The starting design is an antibody Fv that sits against a helix and neighbouring loops of an EthD domain-containing protein from Alphaproteobacteria.

Target: MARFTYTILSRATLGQEEEFIDWYSNQHLGDVLQMPGVVSGRLFRLDFQRVYDLDAPQWTLMTIYELEGDDPEAIINSIKAASGSDSMPMSDALSKAGMIQAAGHLIAASG

Starting design: VH: EVQLVQSGAEVKKPGSSVKVSCKASGGTLSESAISWVRQAPGQGLEWMGGIITILGRANYAQKFQGRVTITADESTSTAYMELSSLRSEDTAVYYCARDIISIIRGVVILGSWGQGTLVTVSS VL: NFMLTQPHSVSESPGKTVTISCTRSSGSISGFYVYWYQQRPGSAPTTVIYRNTKRPSGVPDRFSGSIDSSSNSASLTISGLKTEDEADYYCQSWDSIAVAPVFGGGTKLTVL

Backbone model:
């Protein structure tokens, strides 16, 4: 079984930041953490962002999941397929635009 | 290895409150979630709520919303569950349980359970 | 909201194999993790299976967990039964509507 880090930058619908943070904290993070292949998750209120040479929205939250499995894309696709279904309700406070998602495996670290 | 040690048995009158403690021994509660689960005599396990200690955020089962308060004190590595407006139906053993690297809601136990605290509600 | 249904009791002889079922009444059993807890009389529960199939350190490999999507159930299998395996066993999964864990009703295992 391999480990992957899955990082999301997401943003609130204009004027709904408190509702977005509350929904993510109290519902969405927990729902994703219970899905097969998801090992852990941490949610951060974004304090700083910098993007070079690209127009970027202002993100509200950074989410970091640790995944375990042979295929991180399959796990991520399962999360996407569940999102908005009866089994994983989504909030209108999540902006439909500007989300960034990336996953990678560890190739180097230092102590 | 982290062990959870709970406060001792209590006898309470209807209408009063009880506060049960759950202390981590041999480690810390940092980056842990603590769940509270009760078991009435002869009955199964019932989740009451939980807290992620580093965030200080608690979540409660709908049945107990408004009567239960769950808190944590990182300086003493202790979590607390307070249940108010006690009734005879609240007589149960109350367990704390620790998740390893968890979120606010609902991962009950990858690690350890406390020994349990009997709360008896009688007149 | 859903229920997890377990048999009320099962029994089997030492050295044999027993399987305890945990059937989810609505929604898919395979959509969220299943956990199994052992509770000996007079003792706190302990985790014997987490995340469907994994054993905590110190749990013998004769304990195994599985998921069967076709019957919408999880199973705890105990092979090579020993008298110390006599206990109540609970399954637990996740209710994303209530945003809460749900426990099965429990199964009393008797080793005769």
């Amino acid at each position: 079984m391999a480990r992957f880090t899955y990082t999301i930058l997401s943003r609130a619908t204009l004027g709904q930041e408190e509702e977005f943070i509350d929904w993510y904290s109290n519902q969405h993070l927990g729902d994703v953490l219970q899905m097969p292949g998801v090992v852990s998750g941490r949610l951060f209120r974004l304090d700083f962002q910098r993007v070079y040479d690209l127009d970027a929205p202002q993100w509200t939250l950074m989410t970091i999941y640790e995944l375990e499995g042979d295929d991180p894309e399959a796990i991520i696709n399962s999360i996407k397929a569940a999102s908005g279904s009866d089994s994983m309700p989504m909030s209108d406070a999540l902006s439909k635009a500007g989300m960034i998602q990336a996953a990678g495996h560890l190739i180097a670290a230092s102590g | 290895e982290v062990q959870l040690v709970q406060s001792g048995a209590e006898v309470k009158k209807p209408g009063s409150s009880v506060k049960v403690s759950c202390k981590a021994s041999g480690g810390t509660l940092s980056e842990s979630a603590i769940s509270w689960v009760r078991q009435a005599p002869g009955q199964g396990l019932e989740w009451m709520g939980g807290i992620i200690t580093i965030l200080g955020r608690a979540n409660y089962a709908q049945k107990f919303q408004g009567r239960v308060t769950i808190t944590a004190d990182e300086s003493t590595s202790t979590a607390y569950m307070e249940l108010s407006s006690l009734r005879s139906e609240d007589t149960a053993v109350y367990y704390c349980a620790r998740d390893i690297i968890s979120i606010i809601r609902g991962v009950v136990i990858l690690g350890s359970w406390g020994q349990g605290t009997l709360v008896t509600v009688s007149s | 909201n859903f229920m997890l249904t377990q048999p009320h009791s099962v029994s089997e002889s030492p050295g044999k194999t027993v399987t305890i079922s945990c059937t989810r009444s609505s929604g898919s059993i395979s959509g969220f993790y299943v956990y199994w807890y052992q509770q000996r009389p007079g003792s706190a529960p302990t985790t014997v299976i987490y995340r469907n199939t994994k054993r905590p350190s110190g749990v013998p490999d004769r304990f195994s967990g599985s998921i069967d999507s076709s019957s919408n159930s999880a199973s705890l299998t105990i092979s090579g039964l020993k008298t110390e395996d006599e206990a109540d066993y609970y399954c637990q999964s996740w209710d994303s509507i209530a945003v809460a864990p749900v426990f099965g009703g429990g199964t009393k295992l008797t080793v005769l």

Residues are numbered sequentially along each chain. Light-chain Phe32, Tyr33 and Trp94 gather around target Gln34, while light-chain Arg51 and Lys54 reach target Val39 and Glu68, respectively. The heavy chain meets the helix around target Asn26. All structures and outcomes here are model predictions, so experiments might show something different.

Q: Compare the light-chain V99Y mutant with the starting design: which is predicted to bind more tightly?

A: The mutant, which becomes the running best. Val99 rested only against target Gln27, whereas Tyr99 also reaches Asn26, Gly30 and Asp31. The broad ring probably helps by covering more of the helix, although nearby contacts also shift.

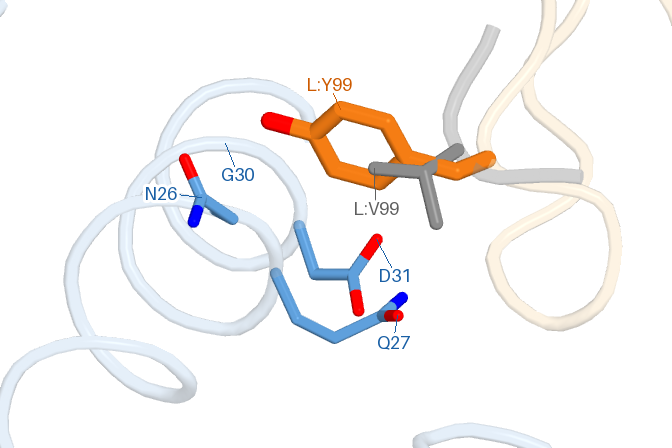
Light-chain V99Y, with the old side chain gray, the new one orange, and target Asn26, Gln27, Gly30 and Asp31 blue. These views use one predicted model apiece and draw its polar contacts as dashes; a bond that most other predictions lack is treated as absent in the text.

Q: Is the mutant with light-chain F32M and W94A a stronger predicted binder than the running best?

A: No, far weaker. Phe32 lay against target Gln34, Met35 and Met88, while Trp94 touched Gln34 and hydrogen-bonded to Asp31. Without both rings, the binder cannot be placed reliably, and neither substitution can be blamed alone.

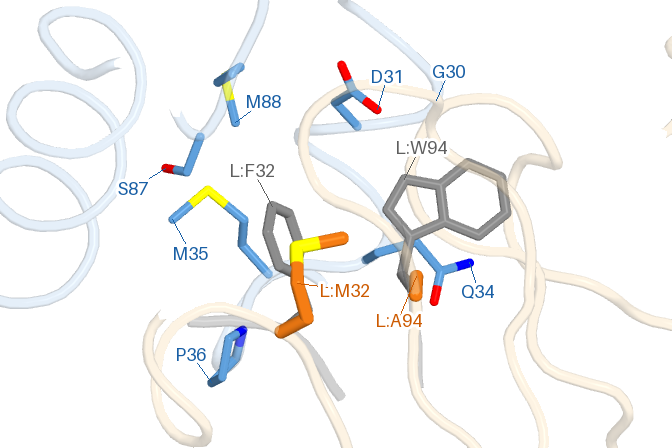
Light-chain F32M and W94A, overlaid on the earlier pose near target Asp31, Gln34 and Met35.

Q: With light-chain Y99R, would the binder be expected to hold the target more firmly?

A: No, less firmly. Arg99 hydrogen-bonds to the backbone of target Asn26 but gives up the ring's contacts with Gly30 and Asp31. A flat ring seems to suit this helix better than a flexible, charged chain.

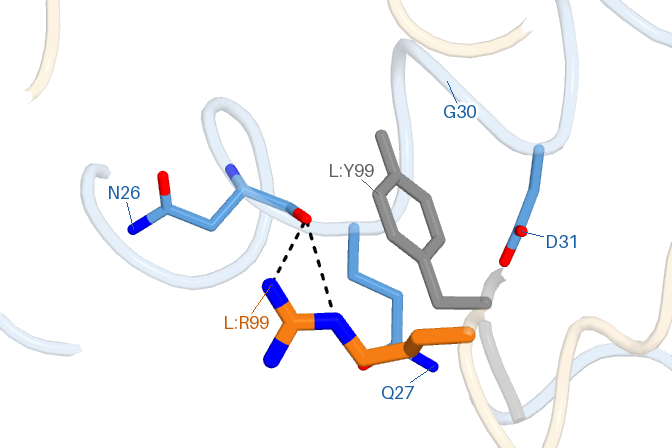
Light-chain Y99R beside target Asn26, Gln27, Gly30 and Asp31.

Q: Which is modelled as binding more tightly, the light-chain Y33Q mutant or the running best?

A: The running best, by a wide margin. Tyr33 lay along target Gln34, Met35 and Pro36 and hydrogen-bonded to the backbone of Gly37 and Val38. The mutant has no dependable pose, perhaps because glutamine cannot supply both that surface and that reach.

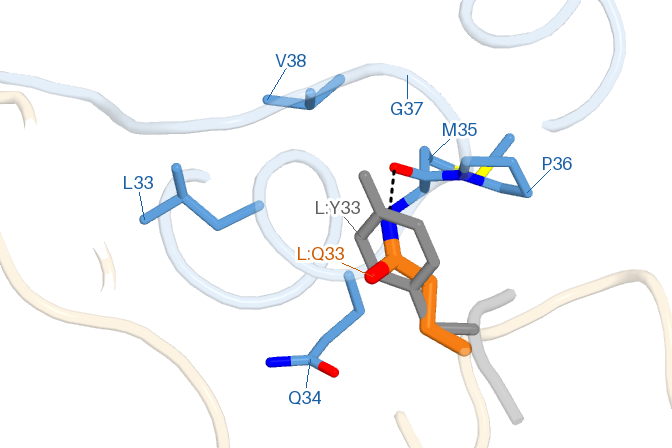
Light-chain Y33Q beside the target stretch from Leu33 to Val38.

Q: Is the mutant combining heavy-chain R57Q and light-chain F32V predicted to be a stronger binder?

A: No, much weaker. In the running best, Arg57 forms a salt bridge with target Asp22 and a hydrogen bond with Asn26. The mutant removes that charge together with the Phe32 ring, so their effects cannot be separated, and its placement is uncertain.

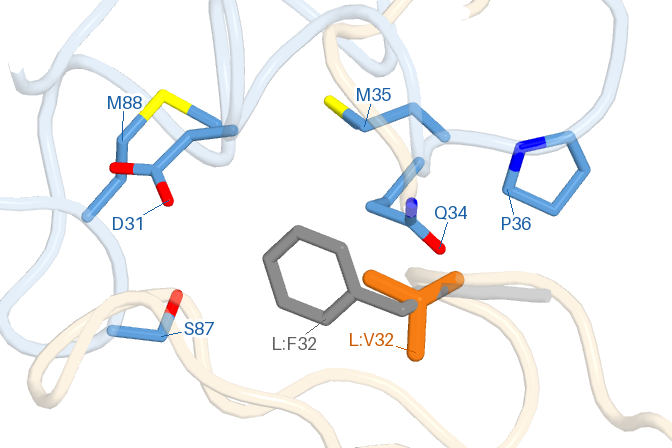
Light-chain F32V, overlaid on the earlier pose near target Gln34, Met35 and Met88.

Q: Would light-chain F32K alone give a firmer predicted hold?

A: No, a far looser one, with no trustworthy pose. Phe32 sat against target Gln34, Met35 and Met88, and the two methionines plausibly suit a nonpolar ring better than a charged lysine.

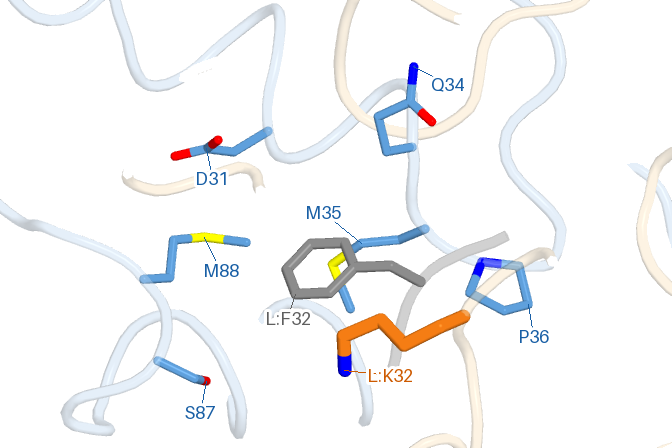
Light-chain F32K, overlaid on the earlier pose near target Gln34, Met35 and Met88.

Q: Compare heavy-chain R57Y with the running best: which has the tighter computed binding?

A: Neither; they look equivalent, and Arg57 stays. Tyr57 only grazes target Asn26 and loses the salt bridge to Asp22, which suggests that the arginine's polar contacts add little overall.

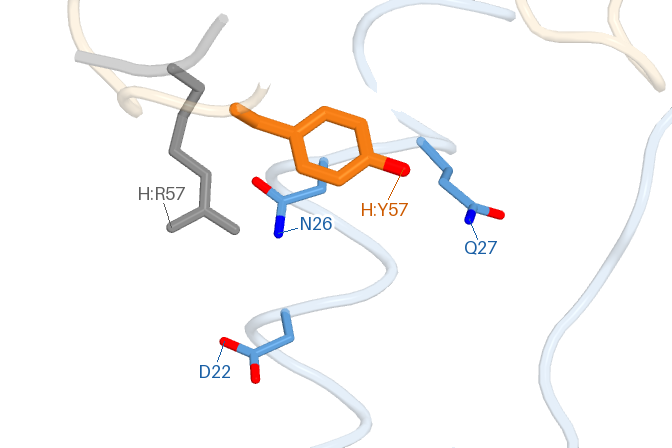
Heavy-chain R57Y beside target Asp22, Asn26 and Gln27.

Q: Is the light-chain R51K mutant expected to bind more strongly than the running best?

A: No, far more weakly. Arg51 pressed against target Val39 and hydrogen-bonded to its backbone, while the mutant cannot be positioned with confidence. Lysine keeps the charge, so arginine's longer reach and flat, hydrogen-donating tip are probably what matter.

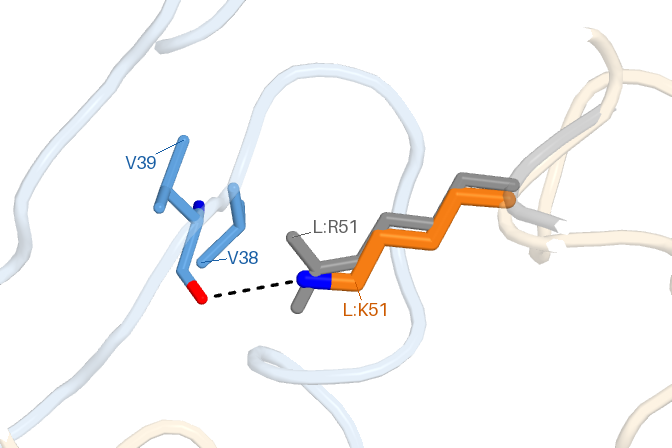
Light-chain R51K beside target Val38 and Val39.

Q: With heavy-chain G106L, would the modelled binder hold on more firmly?

A: No, about as firmly as before, so Gly106 stays. Glycine only brushed target Arg3, Val39 and Ser40, and leucine finds no lasting contact, so its extra bulk apparently goes unused.

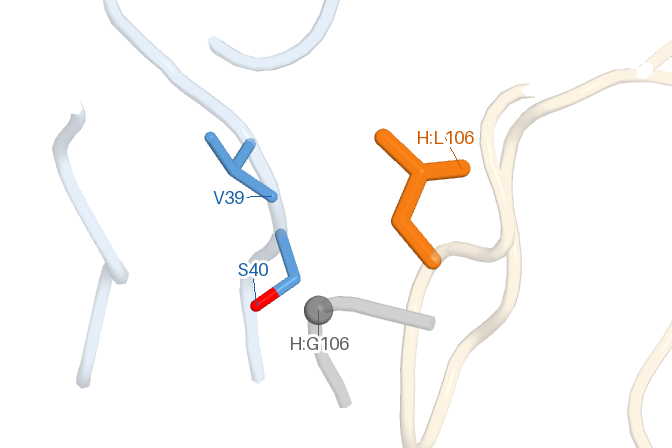
Heavy-chain G106L near target Val39 and Ser40, with the old binder overlaid on the new pose.

Q: Between light-chain W94Y and the running best, which is predicted to bind more tightly?

A: The running best, by far. The mutant yields no reliable pose. Tyrosine is aromatic too, but it probably cannot reproduce the geometry that lets tryptophan hydrogen-bond to target Asp31 while leaning on Gln34.

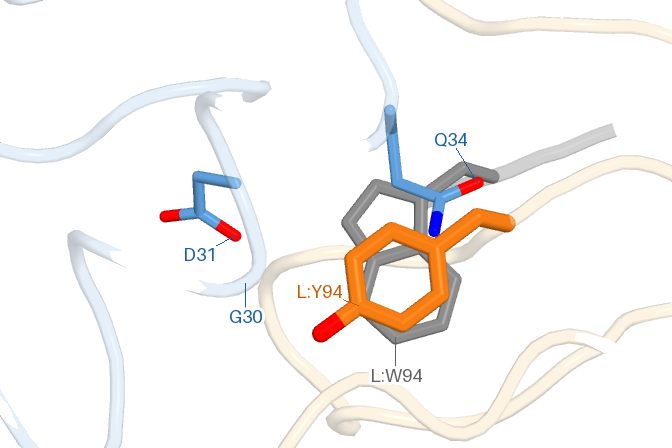
Light-chain W94Y beside target Gly30, Asp31 and Gln34.

Q: Is the light-chain S30Q mutant a stronger predicted binder?

A: No, equivalent, and Ser30 is kept. Both side chains merely skim target Pro36, so the longer one appears to gain nothing at this edge of the interface.

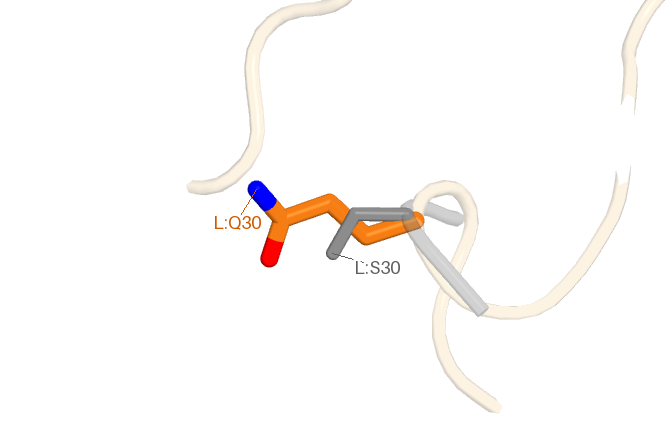
Light-chain S30Q, with no target residue close enough to be drawn.

Q: Would light-chain G31I make the computed hold firmer?

A: Yes, firmer, and the substitution is carried forward. Gly31 hardly met target Met35 and Pro36, whereas Ile31 settles against Ser87. Light-chain Phe32 also gains contacts with target Asp31 and Ser87, and light-chain Tyr33 adds a hydrogen bond to the target's Met35 backbone. A snugger fit of this whole binder loop may outweigh the contact lost between light-chain Tyr99 and target Asp31.

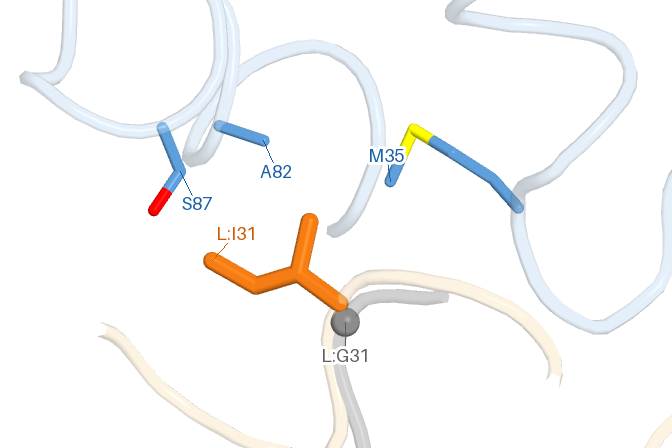
Light-chain G31I beside target Met35, Ala82 and Ser87.

Q: Compare the mutant carrying heavy-chain G106I and light-chain W94H with the running best: which is expected to bind more tightly?

A: The running best, by a large margin. How the mutant would sit is unclear. Gly106 scarcely touched the target, while Trp94 engaged target Asp31 and Gln34. Given W94Y, losing tryptophan is the likelier cause, though this pair does not isolate it.

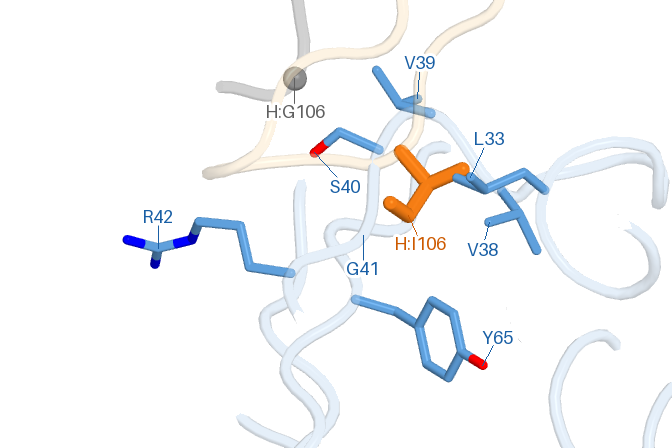
Heavy-chain G106I, overlaid on the earlier pose near target Val38, Val39 and Ser40.

Q: Is the mutant with heavy-chain V108Y and light-chain I97R a stronger predicted binder?

A: Yes, stronger, and both substitutions join the running best. Arg97 keeps isoleucine's contact with target Pro89 and adds a salt bridge to Asp86 and a hydrogen bond to that residue's backbone. Val108 grazed target Val39, and Tyr108 only grazes Gln34, although neighbouring heavy-chain Val107 now rests on it. The new charge pair is a plausible explanation, but neither substitution is tested alone.

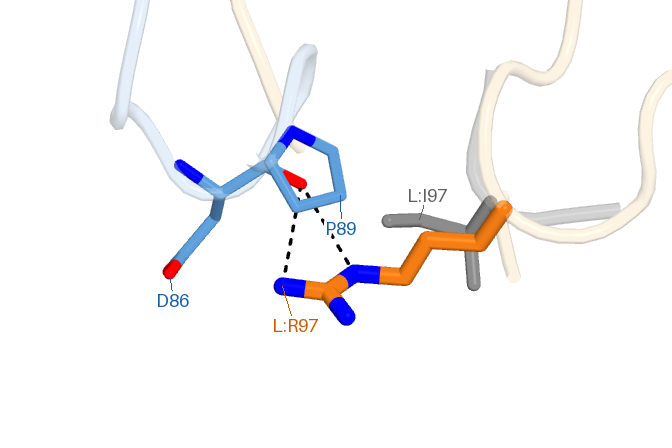
Light-chain I97R beside target Asp86 and Pro89.

Q: With light-chain Y33F and S96D, would the binder be predicted to hold on more firmly?

A: No, much less firmly, and no convincing pose emerges. Phe33 lacks the hydroxyl that tyrosine can offer the target backbone. Ser96 hydrogen-bonded to target Gln27 and Asp31, and an aspartate there may repel Asp31. Either substitution, or both, could be responsible.

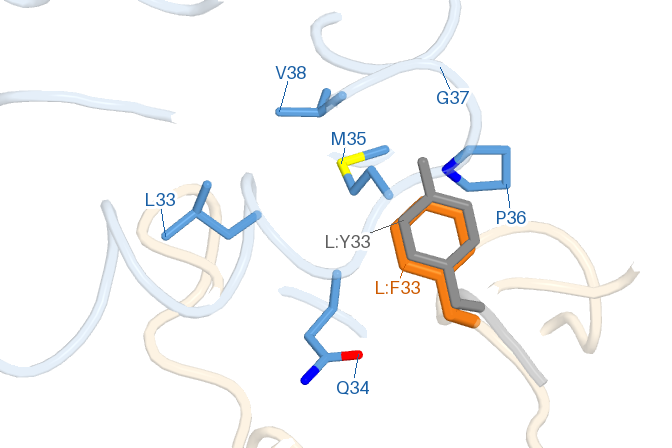
Light-chain Y33F, overlaid on the earlier pose along target Leu33 to Val38.

The best design overall carries light-chain G31I, I97R and V99Y with heavy-chain V108Y. It is predicted to bind far better than the start, with moderate confidence in its modelled interface.

Final design: VH: EVQLVQSGAEVKKPGSSVKVSCKASGGTLSESAISWVRQAPGQGLEWMGGIITILGRANYAQKFQGRVTITADESTSTAYMELSSLRSEDTAVYYCARDIISIIRGVYILGSWGQGTLVTVSS VL: NFMLTQPHSVSESPGKTVTISCTRSSGSISIFYVYWYQQRPGSAPTTVIYRNTKRPSGVPDRFSGSIDSSSNSASLTISGLKTEDEADYYCQSWDSRAYAPVFGGGTKLTVL

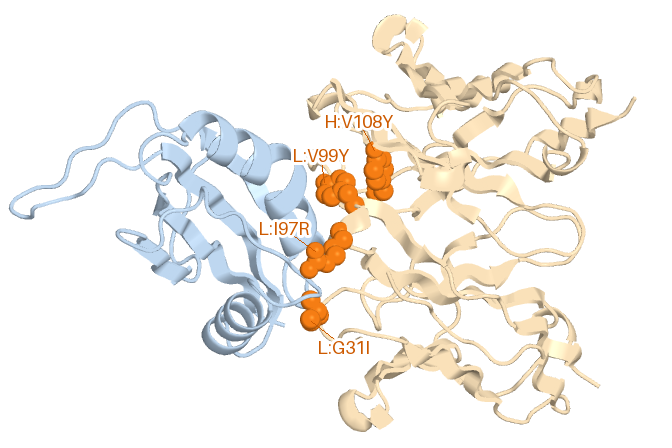
The final complex, with the target pale blue, the binder pale orange, and side chains that differ from the start as orange spheres.

The predictions favor an interface carried by light-chain aromatics around target Gln34: Phe32 against the methionines, Tyr33 along the backbone from Gln34 to Val38, and Trp94 bonded to Asp31. They also favor arginine at light-chain position 51, facing the backbone of target Val39.

Around this core, they favor a broad ring at light-chain position 99 against the helix and a branched nonpolar side chain at light-chain position 31 near target Ala82 and Ser87. Light-chain Arg97 opposite target Asp86 is favored too, at least alongside heavy-chain Tyr108.

The single substitutions at heavy-chain positions 57 and 106 and light-chain position 30 make little predicted difference. What the predictions argue against is replacing the core residues, even with relatives as close as lysine for arginine or tyrosine for tryptophan, and possibly placing a negative charge beside target Asp31.